# Fitting a minibinder to a bacterial dehydratase

Our starting design was a 90-residue minibinder, modelled with one strand lying along an exposed strand of its target and a helix resting beside it. The target was 4a-hydroxytetrahydrobiopterin dehydratase from Bacterioplanes sanyensis, or possibly one domain of it.

Target sequence: MSDKLSDDAIQAALSTLPQWQQQMLQGVAALQKDFRFNDFASAMAFAQQVAKLADEHDHHPQLTITYGHVEVLWWSHDVNGISQRDVRLAELCEGL

Starting binder: DDADLKRYRVELRGLRRVGPGVWEPKPEPALITVYTLLSMDAVADAFADAYLAAGWVEVPAQSDDPNARELALDGKRRTRITWRAEPRDN

In silico complex, binder last:
Amino acid sequence: MSDKLSDDAIQAALSTLPQWQQQMLQGVAALQKDFRFNDFASAMAFAQQVAKLADEHDHHPQLTITYGHVEVLWWSHDVNGISQRDVRLAELCEGL
Amino acid sequence: DDADLKRYRVELRGLRRVGPGVWEPKPEPALITVYTLLSMDAVADAFADAYLAAGWVEVPAQSDDPNARELALDGKRRTRITWRAEPRDN
Repeated sequence: MSDKLSDDAIQAALSTLPQWQQQMLQGVAALQKDFRFNDFASAMAFAQQVAKLADEHDHHPQLTITYGHVEVLWWSHDVNGISQRDVRLAELCEGL
Repeated sequence: DDADLKRYRVELRGLRRVGPGVWEPKPEPALITVYTLLSMDAVADAFADAYLAAGWVEVPAQSDDPNARELALDGKRRTRITWRAEPRDN
């Protein structure tokens, strides 16, 4: 069970996650990063890799694909905010 | 340019094997919003093609949804792609 992170804990986590930021979605905090690619096909392939990672960890992201970009959002529905699982998944996305 | 983009919702949902030839969809998918000039069919093809390029094989979908395709890997992994057009908020 992951607890909802405090604002201070979120900022501490973000200090170790390059180019991730906190984004508010309808009052719910999420970890956000925009990943850039040269074309739509590369963006699609990355989104598939993130979806595979999510399935392996039984924790889902929200993704938005536009030409050359994949926006990744990690948040936890059960705590209505950011938990340590979100931080871990954001870290694993960096290895993809 | 942004006003001309279509918006699609795509779900990539893992399935869990619960018996010989029996697969159960996991409760939560990866939720993907796609903004593109591509048609709905081209978007679905692009997602399926990404799985095929990664070594997955398309299998008959075990879903009544006409907008569903399924891919399998080595008989151990199975995922369902579902898609739909979403109206934009002007």

Every structure here was computed, and every effect on binding was a prediction drawn from the modelled interface, with nothing measured.

The binder's third strand, from A30 to T36, formed backbone hydrogen bonds with the target's L63 and I65. From the binder's first helix, F47 leaned on target M44 and I65, and Y51 on target Q48. Binder V34, T36 and L38 gathered around target F40, while binder K26 and R77 made salt bridges to target D55.

Each trial edited the best design so far, which we'll call the reference, and was compared with it.

## 1. E28N

For E28N, the predicted binding outlook was negative. The binder's loop glutamate had only grazed target H60. Asparagine settled against target H60 and H77, while binder F47 lost touch with target I65. Losing the negative charge near those histidines may have mattered, but the contacts gave no clear explanation. The edit was dropped.

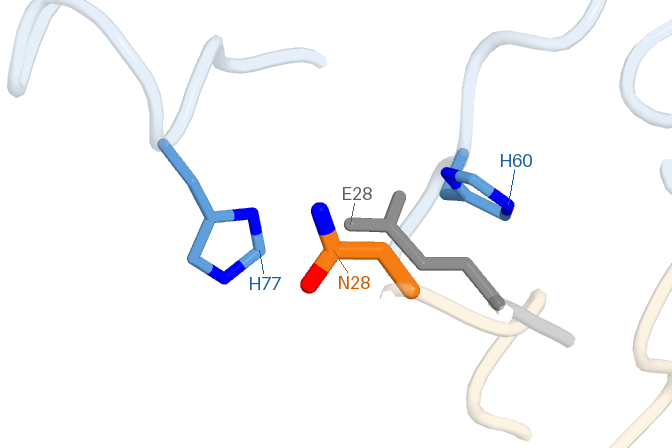
E28N beside target H60 and H77, with the old side chain in gray, the new one in orange and target residues in blue. Here and below, any dashes link polar atoms that lie close in one sampled model; the description keeps to bonds found in a majority of the models.

## 2. T36E

Following T36E, the binder was predicted to bind far more weakly. Threonine, on the pairing strand, had rested against target F40. Glutamate kept that contact and reached target Y67, though binder F47 again left target I65. A carboxylate between aromatic rings probably gave up water without finding a charged partner, and threonine also suits a strand better. T36 stayed.

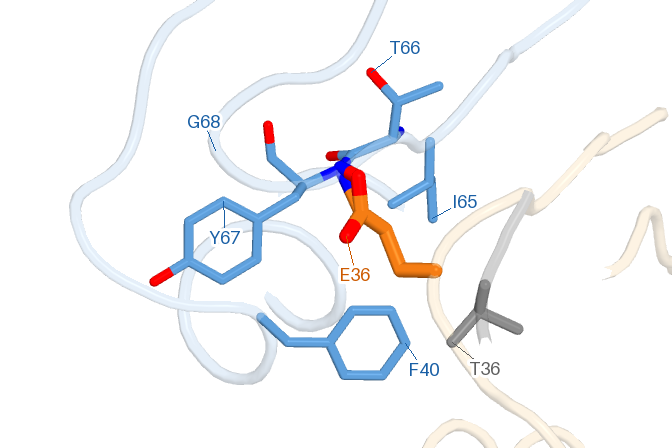
T36E with target F40, I65, T66, Y67 and G68.

## 3. F47H+R77N

The computed outcome for F47H+R77N, against the reference, was a loss. In the binder's helix, histidine kept phenylalanine's contact with target M44 but not with I65. On the binder's fifth strand, arginine had formed salt bridges with target D55 and E56, despite lying near target K52; asparagine found no lasting partner. The binder also lost its K26 salt bridge and the backbone bond from L31 to target L63. Either edit could have been responsible, and neither was kept.

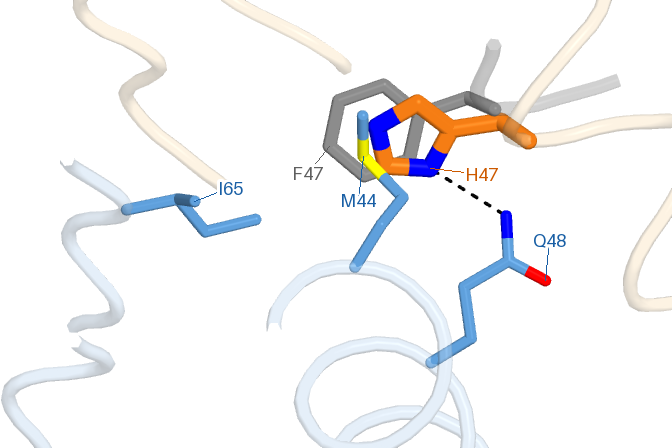
F47H with target M44, Q48 and I65.

## 4. F47W

With F47W, the predicted outlook was positive. Phenylalanine had touched target M44 and I65, whereas tryptophan spread along the target's helix over M44, A47, Q48 and A51. Binder L31 gained a backbone hydrogen bond to target P61, although binder K26 lost its salt bridge to target D55. The broader ring plausibly covered more of a surface where alanines leave room. This became the reference.

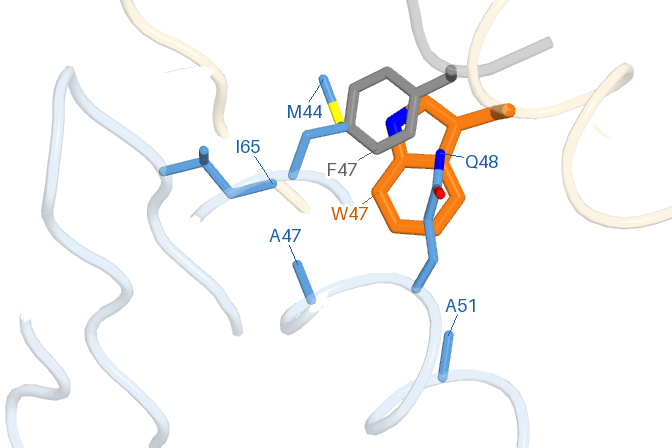
F47W with target M44, A47, Q48, A51 and I65.

## 5. Y35F+W47F

After Y35F+W47F, the binder was expected to hold the target more weakly. On the pairing strand, F35 did what tyrosine had done, lying over target T64 and T66 and keeping the backbone bond to I65. In the binder's helix, F47 retained only target M44. Since this undid the previous gain, position 47 was the likelier cause, though Y35F was never tested alone. Both edits were set aside.

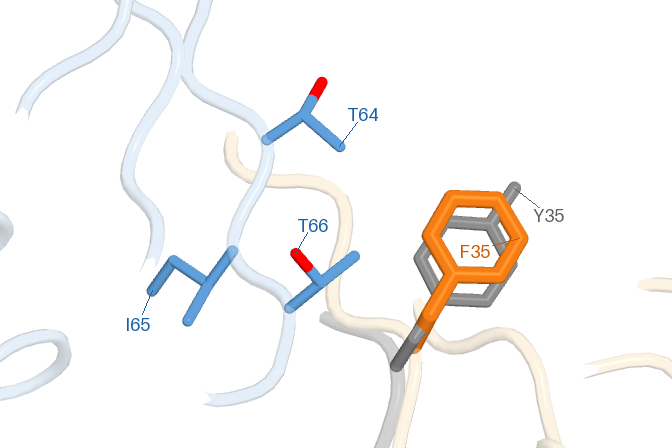
Y35F with target T64, I65 and T66.

## 6. L31I

Compared with the reference, L31I was computed to be a wash. Leucine and isoleucine at this strand position made the same backbone hydrogen bonds to target P61 and L63. The position apparently worked through its main chain, so rearranging the side chain changed little. Leucine remained.

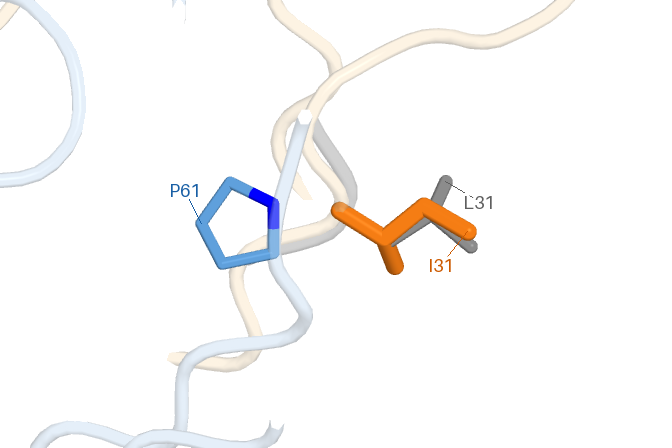
L31I beside target P61.

## 7. Y51M

The modelled binding outlook for Y51M was negative. In the reference, this tyrosine on the binder's helix hydrogen-bonded to target D55. Methionine, with no hydroxyl to offer, lay against target Q48 instead. Binder K26 regained its salt bridge to target D55, but binder L31 lost its bond to target P61. Tyrosine's polar tip may have helped seat the binder, and it stayed.

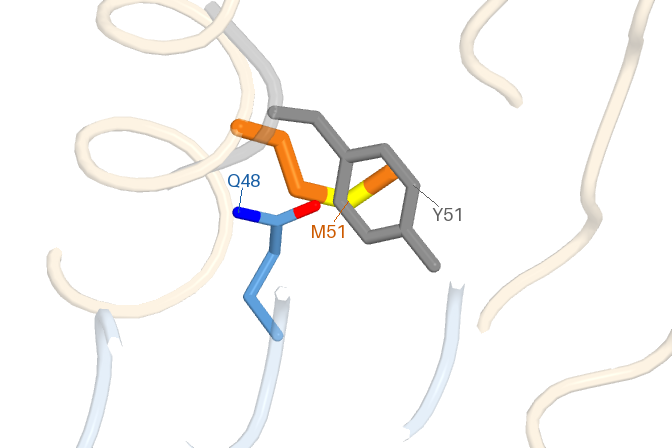
Y51M near target Q48, with the old binder laid onto the new pose.

## 8. E28D

Following E28D, the binder was predicted to bind more strongly. The loop glutamate had been resting against target H77. Aspartate engaged target H60, bonding its side chain to the histidine's backbone and making a further hydrogen bond through its own backbone.

Remember that asparagine, of similar length, had fared worse in the starting design. Short reach and negative charge together seemed to suit this spot. E28D joined F47W in the reference.

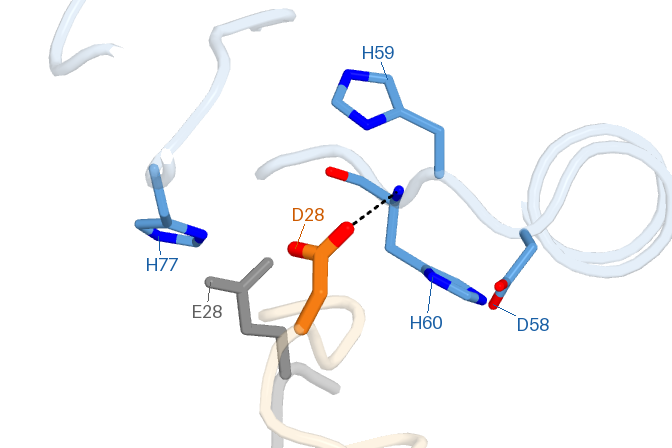
E28D with target D58, H59, H60 and H77.

## 9. G14P+W47A

The predicted outcome for G14P+W47A, relative to the reference, was a gain. On the binder's first strand, glycine had had no steady partner, and proline now pressed against target D55. In the binder's helix, alanine gave up tryptophan's broad coverage, keeping target M44 and forming a backbone hydrogen bond to target Q48.

The pose shifted too. Binder L5 met target Y67 and binder A30 met target A51, while binder D28 came near the like charge of target D58 and binder L31 lost its bond to target P61.

How could removing a helpful tryptophan be part of a gain? Perhaps the smaller residue allowed a different seating, with proline supplying a contact there. Neither edit was isolated, and they went forward together.

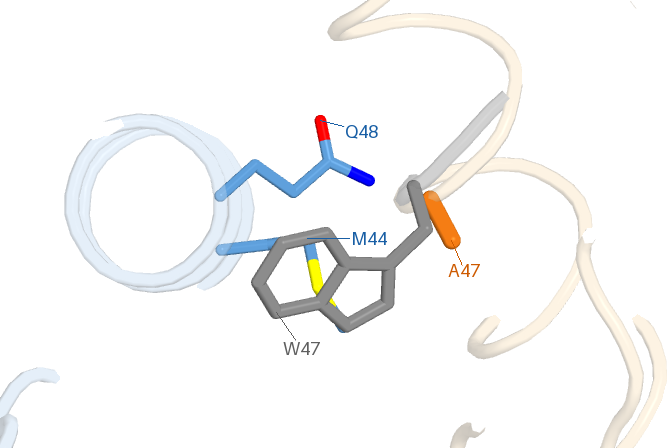
W47A with target M44 and Q48, the old binder laid onto the new pose.

## 10. Y35N

For Y35N, the computed outlook was neutral. Asparagine kept the strand's backbone bonds to target I65 and Y67. It gave up tyrosine's contact with target T64 but stayed against T66 and hydrogen-bonded to it. Those threonines seemed to accept either a ring or a small polar neighbour. The reference kept tyrosine.

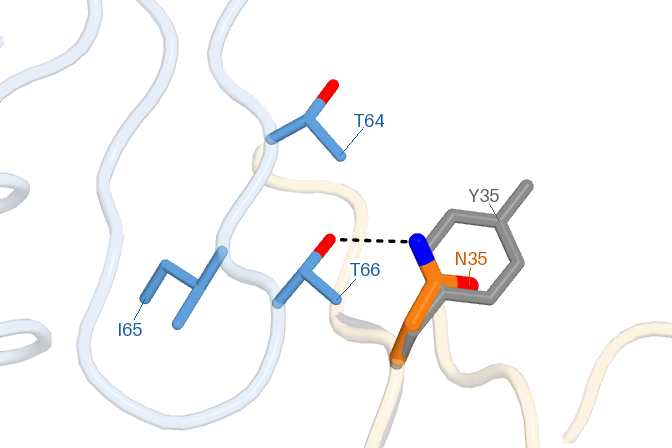
Y35N with target T64, I65 and T66.

## 11. L31I+A47I

With L31I+A47I, the binder was expected to bind about as strongly as before. Binder position 31 only brushed target L63 with either side chain. I47 lay against target M44 and Q48, without alanine's backbone bond, while binder Y35 lost its backbone bond to target Y67. Added bulk in the helix may simply have traded against strand pairing. Neither edit was adopted.

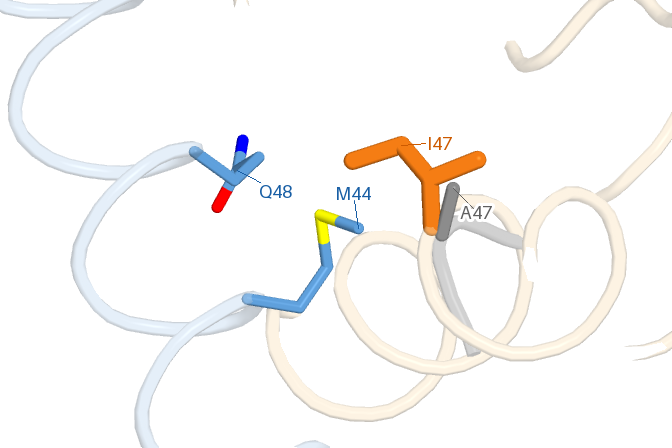
A47I with target M44 and Q48.

## 12. A47G

Against the reference, A47G came out as a predicted loss. Glycine preserved the backbone bond to target Q48 but no longer reached M44, and binder Y35 lost its bond to target Y67. Alanine's methyl group probably supplied useful nonpolar contact, and glycine also tends to loosen a helix. Alanine stayed.

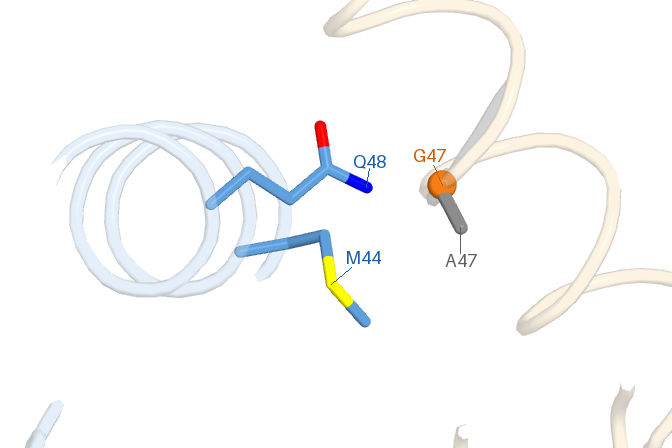
A47G with target M44 and Q48.

## 13. A30I

The predicted outlook for A30I was neutral. At the start of the binder's pairing strand, isoleucine kept alanine's contact with target A51 and extended to H60. Binder K26 recovered its salt bridge to target D55, and binder D28 moved clear of target D58. These changes looked helpful, and the contacts did not explain why they brought no gain. The edit was left out.

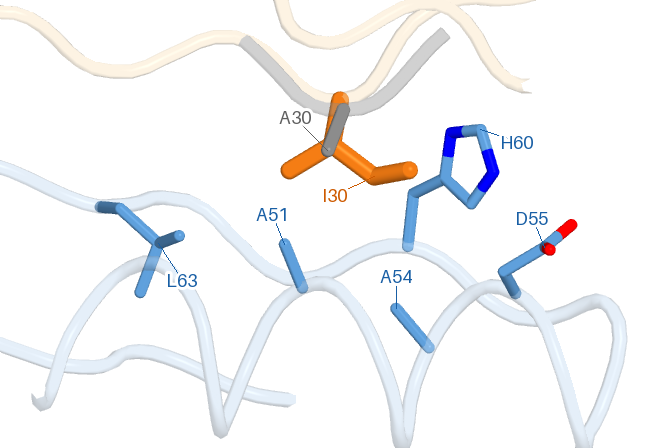
A30I with target A51, A54, D55, H60 and L63.

## 14. V43R

Following V43R, predicted binding was far weaker. This valine on the binder's helix had nestled against target F40. With arginine, the complex could not be modelled with confidence, so we had no new contacts to read. A long, charged side chain probably did not fit the nonpolar patch. Valine remained.

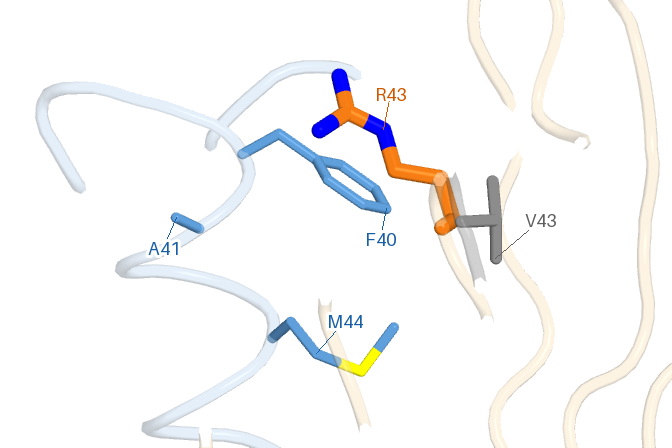
V43R with target F40, A41 and M44, the variant laid onto the earlier design's pose.

## 15. V34L

The computed outcome for V34L, set against the reference, was a loss. Leucine touched target F40 and I65, as valine had. However, binder V43 lost target F40, and binder Y35 lost its backbone bond to target Y67. The longer side chain may have crowded its neighbours, and leucine favors strands less than valine does. The edit was dropped.

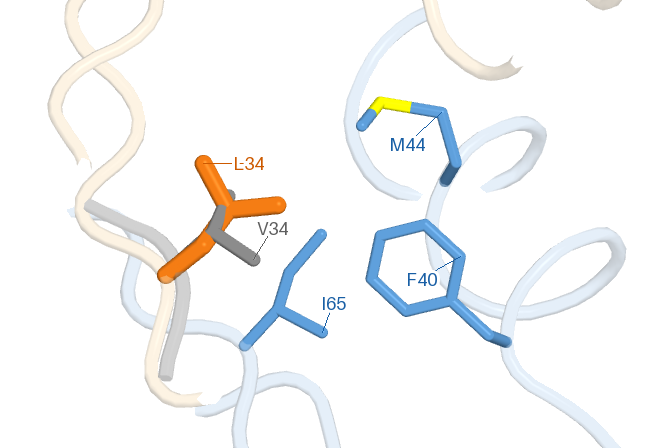
V34L with target F40, M44 and I65.

## 16. D1M+P14N

For D1M+P14N, the expected binding outlook was neutral. The binder's first residue hardly reached target Y67 as either aspartate or methionine. At binder position 14, asparagine replaced proline's close contact with target D55 with a hydrogen bond, suggesting that proline's ring was not essential. The reference stood.

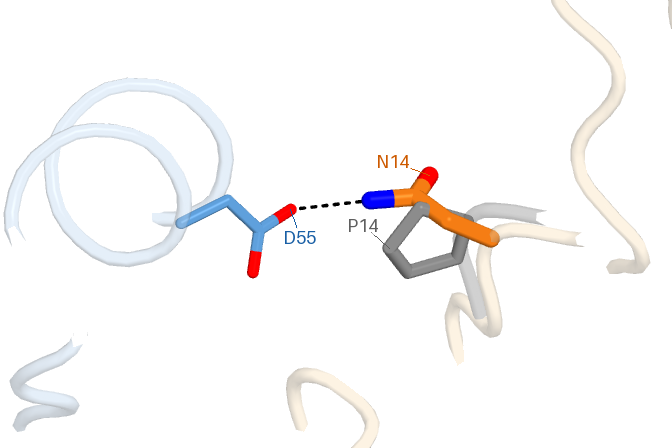
P14N beside target D55.

## 17. L5M+P14R

After L5M+P14R, the binder was predicted to bind about as well as before. In the binder's opening loop, methionine kept leucine's contact with target Y67 and added T66. R14 stayed against target D55 and formed a salt bridge with it. Such bridges often gain little when water competes for both charges, which may have applied here. Neither edit was kept.

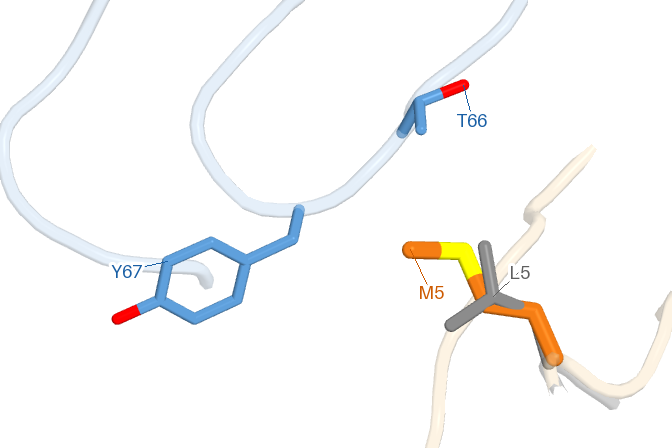
L5M with target T66 and Y67.

## What this target wants from a binder

The best design came from trial 9 and carried G14P+E28D+F47A relative to the start. It was predicted to bind far better than the starting design, with a confidently modelled interface.

Final binder: DDADLKRYRVELRPLRRVGPGVWEPKPDPALITVYTLLSMDAVADAAADAYLAAGWVEVPAQSDDPNARELALDGKRRTRITWRAEPRDN

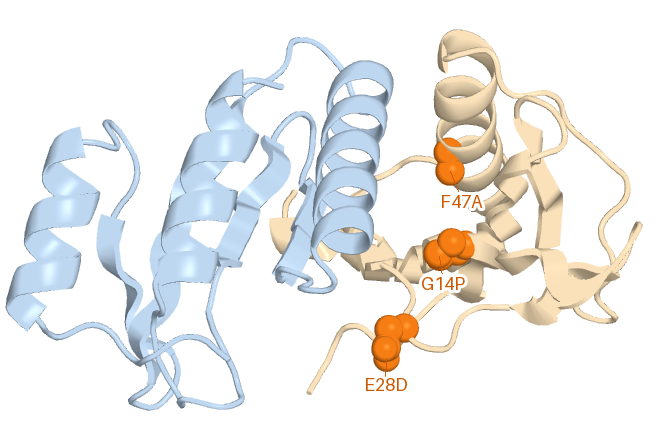
The final complex, with the target in pale blue, the binder in pale orange and side chains that differ from the start as orange spheres.

The predictions favored a binder strand paired with the target's L63 to Y67, bonded through the backbones of binder T33 and Y35, with binder I32 and V34 covering target I65. Around target F40, they favored uncharged side chains that fit closely: binder V34, L38, V43 and A46, with threonine retained at 36.

Binder position 47 did best with a nonpolar side chain reaching target M44, at a size that seemed to depend on the pose: tryptophan in the earlier one, alanine alongside P14 in the later one. Tyrosine was favored over methionine at 51. Aspartate was favored at 28, although its bonds to target H60 were not a steady feature of the final model. Binder position 14 could meet target D55 with proline, asparagine or arginine, and positions 30, 31 and 35 tolerated the alternatives tried singly.

Above all, the predictions argued against putting charge beside target F40, at binder position 36 or 43. They also disfavored lengthening binder V34 to leucine and trimming position 47 to glycine.